Side-chain substitutions in a minibinder against a TlpA family reductase

The target was a TlpA family protein disulfide reductase from Gammaproteobacteria.

Target sequence: MKKCLLNIVMGSLIFLGGCSKEGNFEFFEGGSLDIDNPGAFLVINYWAKWCAPCREEIPELNALQDEYRNQVIIAGVNFDQPIDTVLHEEKKVLGVLFPTFKIDPRIYLKLPPVTVLPETLILNSDGELLHRLIGPQTKESIAALISEKLTYEKVQPTFREAG

Starting minibinder: SILEYFRDNFLEFAEYRFEQMRERYKRSGGGEDLDELARNVRASVDRALEVYLDFLRNEFNASDRDLRDFRRESNRRVDEIQERLYDEAKADV

Predicted structure:
């Protein structure tokens, strides 16, 4: 098989098959996401039941998901890593409408552990980290960042206090 | 300020951990050793404080003075939280 034909065949098989169908990170609610190629902006939100500013921002993230459905994927990570039944109840109580990762992708992304909540990561459609935001966000604050030009420099955390 | 935000966030975590202690003690009907539960929760809260301090130092270049003040005030506030929830746990049973 020629090198060119092999690469095309390998690329076609990858494009047609496993990569698009199975993601590398699963959700509690079912399904999965390939965070290396999410195909839309990916907003990863770290939250916990006890976190007051997390609770205040969740409706904003739900609204972002609803308004930008085809351009933005919202996914959560629960800081406390609860079992499925506890997570389901907490999501119900707090009104979390976006799916939650079973396994925190943070180590895979080579980021230091999350400490202060909430933290929001914004990745582009190719899975590259654009923003690392500490503190509550609004639908508008995230929407404004989505079109921002990517920088290739190391992304530093940005502090944002609730307004 | 960033220091106030971090402190408030840490104290919310500490409050939650001692509330879990209180609920666990209540579920046991007072059958568990509350002093041991409180020591275990306090140890975990103390470890979390060190993580917050390291994060402030390494990611936000907090000064040694700010870190000492943060630790002192945080410990004072955790002492108050622990005392209150310990007493409430005893009253629950």
């Amino acid at each position: 098989m020629k090198k060119c034909l092999l690469n095309i065949v390998m690329g076609s098989l990858i494009f047609l098959g496993g990569c698009s169908k199975e993601g590398n990170f699963e959700f509690f609610e079912g399904g999965s996401l390939d965070i290396d190629n999410p195909g839309a902006f990916l907003v990863i939100n770290y939250w916990a039941k006890w976190c007051a500013p997390c609770r205040e921002e969740i409706p904003e993230l739900n609204a972002l998901q609803d308004e930008y459905r085809n351009q933005v994927i919202i996914a959560g990570v629960n800081f406390d890593q609860p079992i499925d039944t506890v997570l389901h109840e907490e999501k119900k109580v707090l009104g979390v409408l976006f799916p939650t990762f079973k396994i925190d992708p943070r180590i895979y992304l080579k980021l230091p552990p999350v400490t202060v909540l909430p933290e929001t990561l914004i990745l582009n459609s190719d899975g590259e980290l654009l923003h690392r935001l500490i503190g509550p966000q609004t639908k508008e604050s995230i929407a404004a960042l989505i079109s921002e030009k990517l920088t290739y420099e190391k992304v530093q955390p940005t502090f944002r206090e609730a307004g | 300020s960033i220091l106030e935000y971090f402190r408030d966030n840490f104290l919310e975590f500490a409050e939650y951990r001692f509330e879990q202690m209180r609920e666990r003690y209540k579920r046991s009907g007072g059958g568990e050793d509350l002093d041991e539960l409180a020591r275990n929760v306090r140890a975990s809260v103390d470890r979390a404080l060190e993580v917050y301090l390291d994060f402030l130092r390494n990611e936000f270049n907090a000064s040694d003075r700010d870190l000492r003040d943060f630790r002192r005030e945080s410990n004072r506030r955790v002492d108050e939280i622990q005392e209150r929830l310990y007493d409430e746990a005893k009253a629950d049973v």

All structures and changes in binding described here were predicted by computer, and none was measured in an experiment.

Trial 1. K90L replaced the binder's Lys90, a helix 3 residue with no consistent target contact. Computed binding was essentially unchanged, and the starting design remained the running best. Leucine made no lasting contact either, probably because the position lay away from the interface.

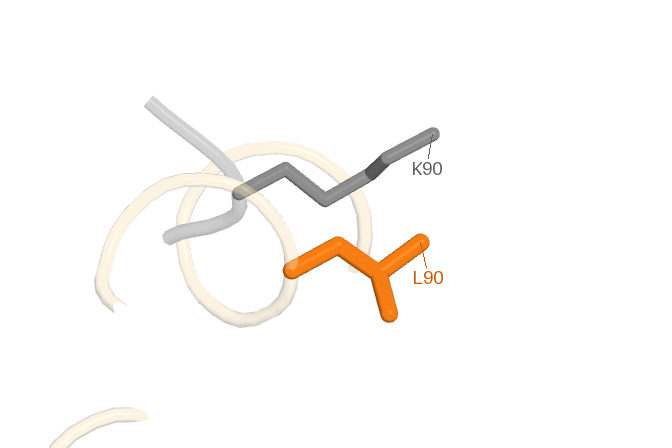
K90L, with the old side chain in gray and the new in orange; target residues, blue in close-ups, are too distant to appear here. Each close-up shows one of several predicted models, with close polar atoms joined by dashes; the text counts only contacts that most of the models share.

Trial 2. N9F changed Asn9 in the binder's helix 1, which lay against target Val116 and Leu117 and hydrogen-bonded to the Leu117 backbone. The variant ranked lower than the running best and was dropped. It could not be placed reliably on the target, but phenylalanine's bulk and inability to make that bond were plausible causes.

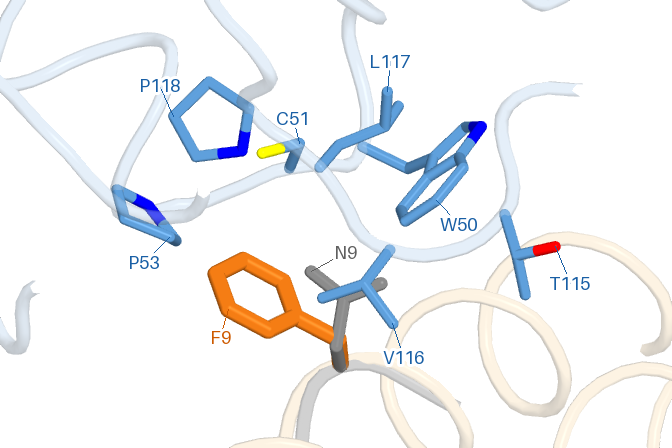
N9F overlaid on the earlier design's pose, near target Trp50, Val116 and Leu117.

Trial 3. E12W put tryptophan in place of the binder's Glu12, on helix 1, which touched target Trp50 and hydrogen-bonded to the backbone of Ala52. Computed binding went down sharply, so glutamate stayed. No dependable pose emerged; a large aromatic ring may have been a poor match for a site occupied by a flexible, polar side chain.

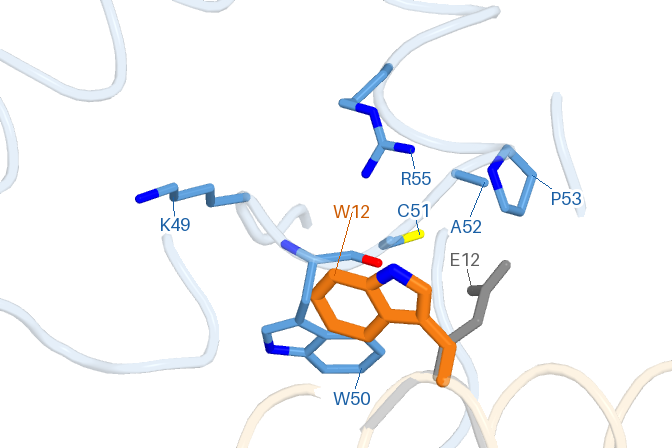
E12W superimposed on the earlier pose, beside target Trp50, Cys51 and Ala52.

Trial 4. Y5M altered the binder's Tyr5, which reached from helix 1 to target Pro53, Val116, Pro136 and Phe159 and hydrogen-bonded to the Leu117 backbone. It scored far below the running best and was discarded. The variant's placement was uncertain, but methionine presumably could replace neither the ring's broad packing nor the hydroxyl's hydrogen bonding.

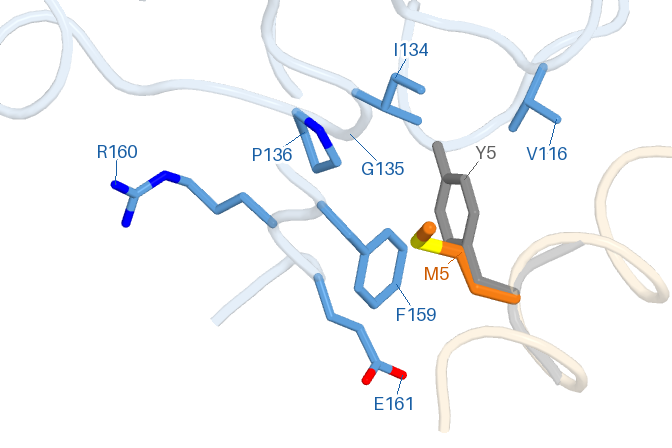
Y5M set on the earlier pose, among target Val116, Pro136 and Phe159.

Trial 5. S1T changed the binder's Ser1, a loop residue linked to target Glu161 by a backbone hydrogen bond. The ranking hardly moved, and serine was retained. Threonine only grazed Glu161, suggesting that this terminal contact contributed little.

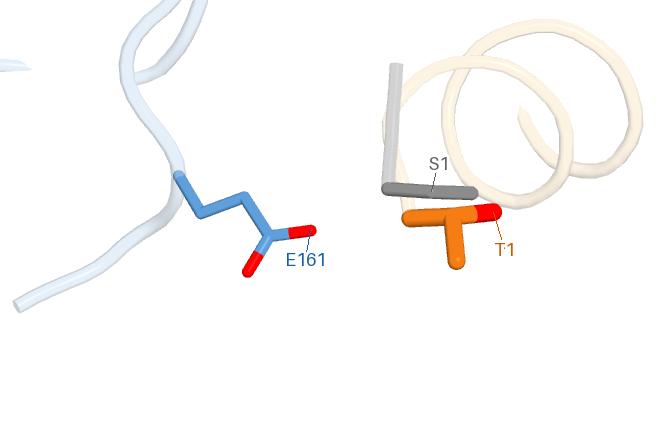
S1T beside target Glu161.

Trial 6. V51D placed aspartate at the binder's Val51, a helix 2 residue resting on target Thr115. The substitution was computed to be strongly favorable, and the variant became the running best. Asp51 made only slight contact with Thr115, while binder Glu12 gained packing against target Ala52. A charged group may have suited a partly exposed position, though these contacts did not explain so large a gain.

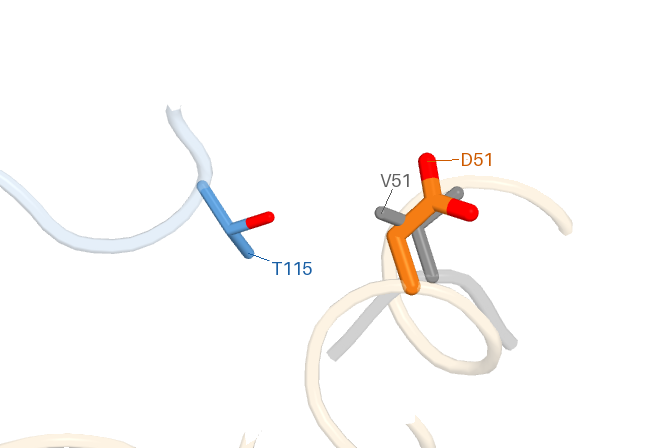
V51D next to target Thr115.

Trial 7. F13L exchanged the binder's Phe13, which met target Trp50 and Phe79 from helix 1, for leucine. This variant ranked higher, so F13L joined V51D in the running best. Leucine kept the Trp50 contact without reaching Phe79. A smaller hydrophobic side chain perhaps fitted more easily beside the tryptophan.

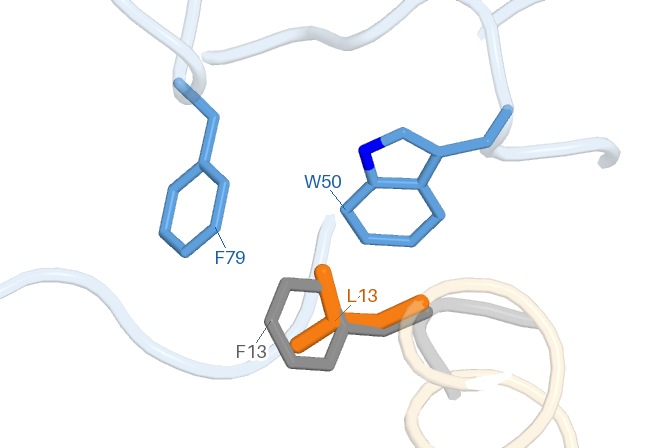
F13L with target Trp50 and Phe79.

Trial 8. F6A removed the ring of the binder's Phe6, on helix 1, which in the running best contacted target Val116 and Phe159. Computed binding went up, and F6A was carried forward with V51D and F13L. Ala6 scarcely reached Val116, but binder Leu13 now met target Phe79, and binder Glu59 met target Pro112. Removing bulk may have let both helices settle better against the target.

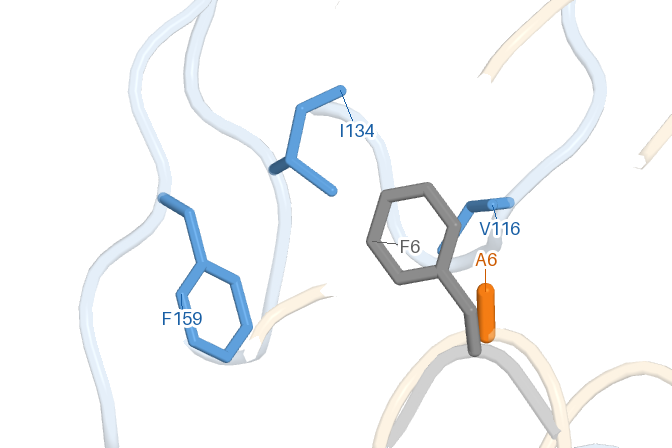
F6A near target Val116, Ile134 and Phe159.

Trial 9. E12V substituted valine for the binder's Glu12, by now packed against target Trp50 and Ala52 and still hydrogen-bonded to the latter's backbone. The change was computed to be highly unfavorable and was not kept. The prediction gave no trustworthy pose. Short, branched and nonpolar, valine probably lacked the reach and polarity that suited this site.

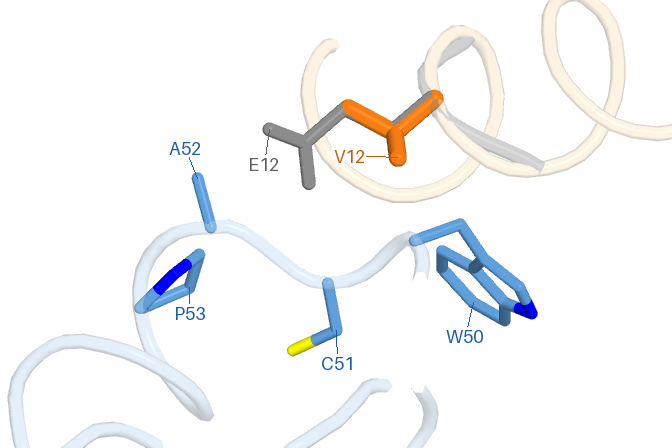
E12V overlaid on the earlier pose, with target Trp50, Ala52 and Pro53.

Trial 10. Y16F took the hydroxyl off the binder's Tyr16, a helix 1 residue lying against target Trp50. The variant ranked far lower, leaving the running best as it was. Its binding arrangement could not be resolved. The hydroxyl apparently mattered, but the earlier contacts, which included no hydrogen bond, did not show why.

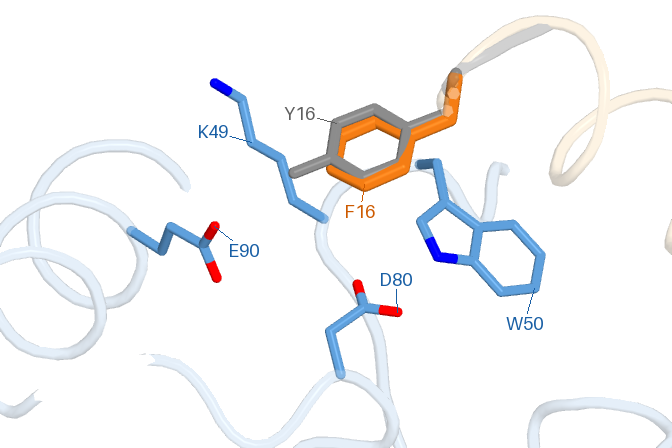
Y16F placed on the earlier pose, near target Lys49, Trp50, Asp80 and Glu90.

Trial 11. F55Y added a hydroxyl to the binder's Phe55, which sat on helix 2 against target Thr115, Val116 and Ile134. It scored about level with the running best and was not adopted. Tyrosine retained Thr115 and Val116 but lost Ile134, and binder Glu59 parted from target Pro112. The shared aromatic ring likely preserved the more important packing.

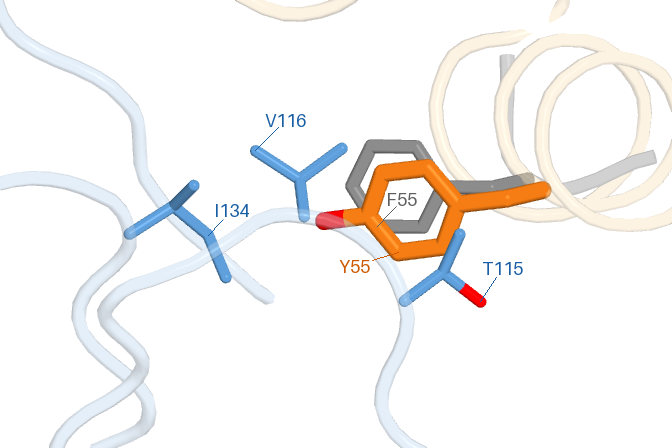
F55Y alongside target Thr115, Val116 and Ile134.

Trial 12. L13M introduced methionine at the binder's Leu13, then touching target Trp50 and Phe79. Computed binding held roughly steady, so leucine remained. Methionine contacted only Trp50. Elsewhere, binder Tyr5 lost target Gly135, binder Glu59 lost target Pro112, and binder Glu12 lost its hydrogen bond to target Ala52. A flexible hydrophobic chain seemed adequate here, and that hydrogen bond alone probably did not account for glutamate's importance.

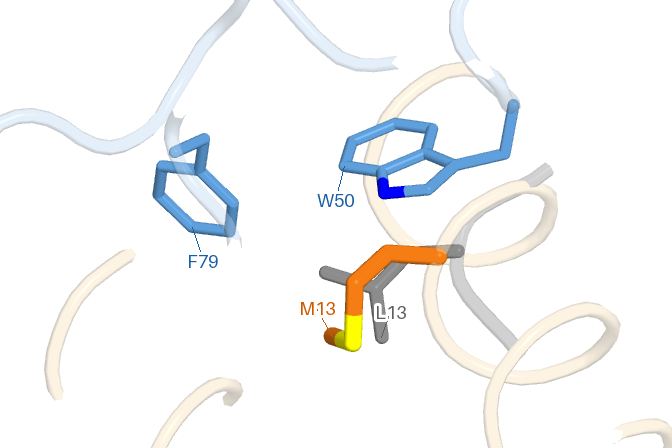
L13M beside target Trp50 and Phe79.

Trial 13. I2M replaced the binder's Ile2, at the start of helix 1, where it leaned on target Phe159. The two designs ranked about equally, and isoleucine was kept. Methionine reached target Ile134 as well as Phe159, but the added contact evidently brought no net advantage.

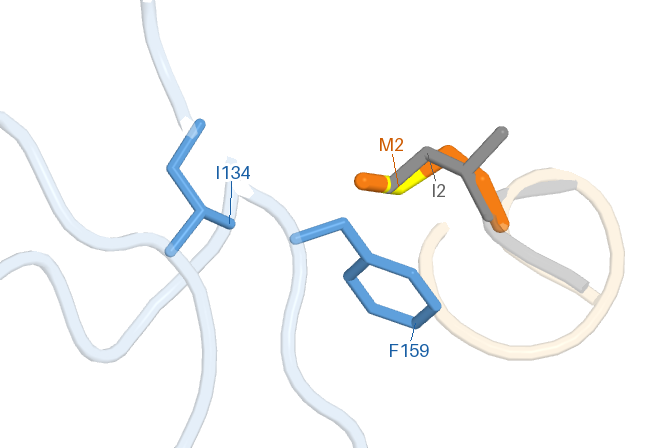
I2M with target Ile134 and Phe159.

Trial 14. A6Y installed tyrosine at the binder's Ala6, which only brushed target Val116. Computed binding went down steeply, and alanine stayed. No reliable pose was obtained, but crowding was a reasonable inference, since alanine had now outranked both aromatic residues tried here.

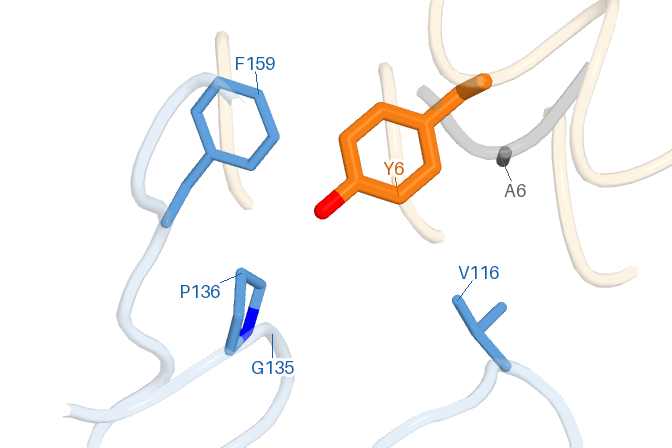
A6Y superimposed on the earlier pose, among target Val116, Gly135, Pro136 and Phe159.

Trial 15. L13I swapped the binder's Leu13, in contact with target Trp50 and Phe79, for its isomer. The variant scored below the running best and was set aside. Isoleucine touched only Trp50, but so had methionine, without penalty. The likelier cause was isoleucine's branching next to the backbone, which restricts how it can sit in a helix.

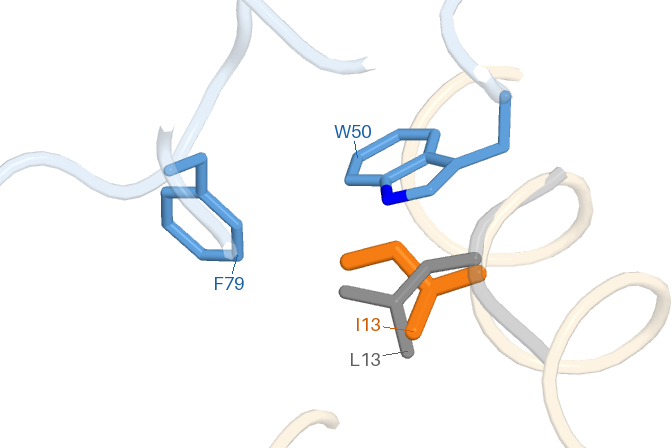
L13I near target Trp50 and Phe79.

Trial 16. E59M changed the binder's Glu59, on helix 2, which rested against target Pro112 and Pro157 and formed a salt bridge with Arg132. The substitution was computed to be unfavorable and was rejected. Methionine kept only the Pro157 contact. Losing the charge pair probably mattered most, because the Pro112 contact had disappeared in trials 11 and 12 at no evident cost.

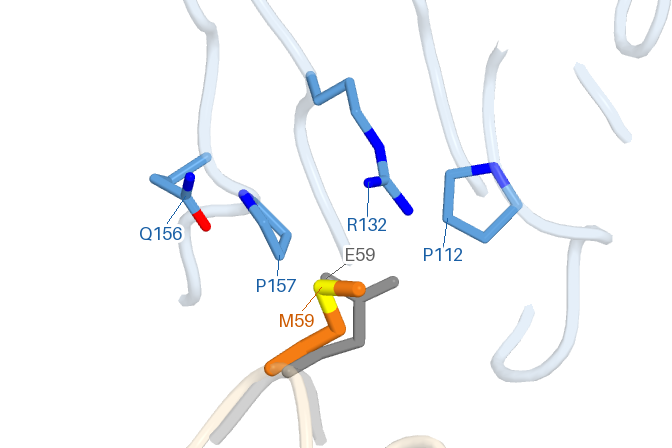
E59M with target Pro112, Arg132 and Pro157.

Trial 17. N9F was applied to the current running best, where binder Asn9 still touched target Val116 and Leu117 and hydrogen-bonded to the Leu117 backbone. It ranked much lower, so asparagine was retained. Phenylalanine contacted target Trp50, Cys51, Val116 and Leu117, but the hydrogen bond was gone, and binder Tyr5 lost its packing against target Pro53 and Gly135. The ring seemingly gained its contacts by sacrificing a polar anchor and disturbing a neighbor.

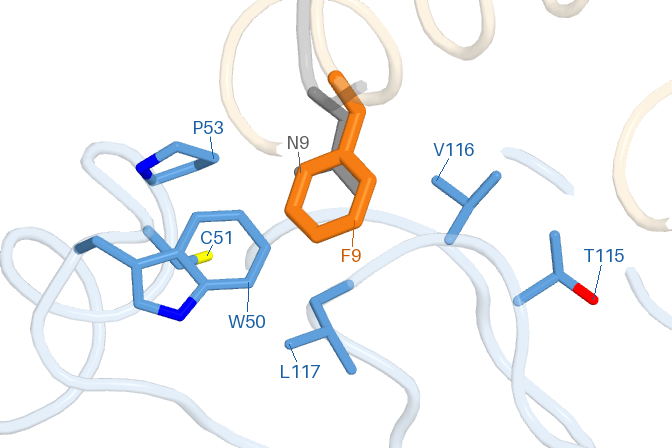
N9F among target Trp50, Cys51, Val116 and Leu117.

Trial 18. E12Y put tyrosine at the binder's Glu12, which lay against target Trp50 and Ala52 and hydrogen-bonded to the Ala52 backbone. The variant scored far below the running best and was dropped. As with tryptophan and valine, its pose was uncertain. Together, these results suggested that the site favored glutamate's combination of length, flexibility and charge.

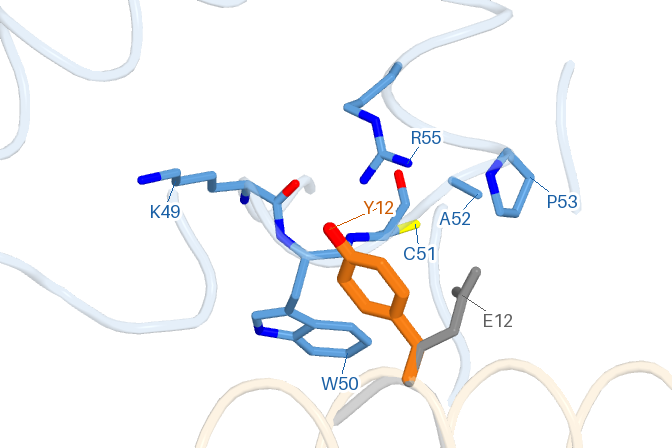
E12Y overlaid on the earlier pose, near target Lys49, Trp50, Ala52 and Arg55.

The best design overall carried F6A+F13L+V51D. It ranked far higher than the starting design, and its interface was predicted with confidence.

Final sequence: SILEYARDNFLELAEYRFEQMRERYKRSGGGEDLDELARNVRASVDRALEDYLDFLRNEFNASDRDLRDFRRESNRRVDEIQERLYDEAKADV

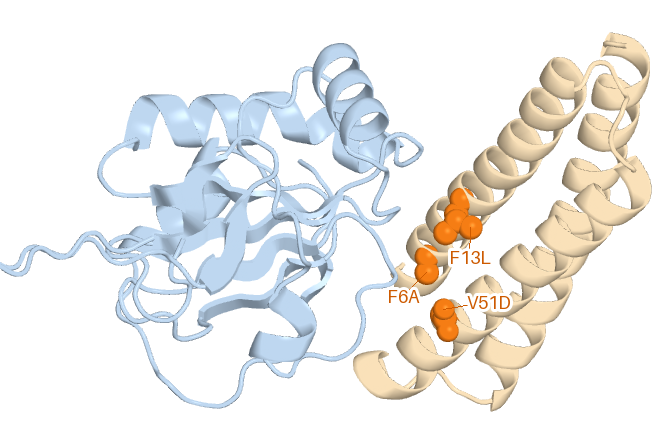
The whole final complex, with the target in pale blue, the binder in pale orange and the side chains of F6A+F13L+V51D as orange spheres.

On the binder's helix 1, the predictions favored side chains that combined packing with a polar group. Tyr5 and Asn9 lay on target Val116 and hydrogen-bonded to the Leu117 backbone, binder Glu12 engaged target Trp50 and Ala52, and binder Tyr16 also met Trp50. Every replacement tried at these four positions lowered computed binding. Between them, the predictions preferred a small residue at position 6 and leucine or methionine at 13.

On helix 2, they favored aspartate over valine at 51, accepted phenylalanine or tyrosine at 55, and preferred glutamate at 59, opposite target Arg132. Binder Tyr52 contacted target Thr115 and Val116, and binder Phe60 contacted target Ile134, Pro157 and Phe159, but neither position was varied. The substitutions at binder positions 1, 2 and 90 made little difference.

The binder changes to avoid, by these predictions, were aromatic rings at 6, 9 or 12, valine at 12, isoleucine or phenylalanine at 13, methionine at 5 or 59, and loss of the hydroxyl at 16. Overall, computed binding to this target benefited more from keeping polar groups and trimming nearby bulk than from adding hydrophobic contacts.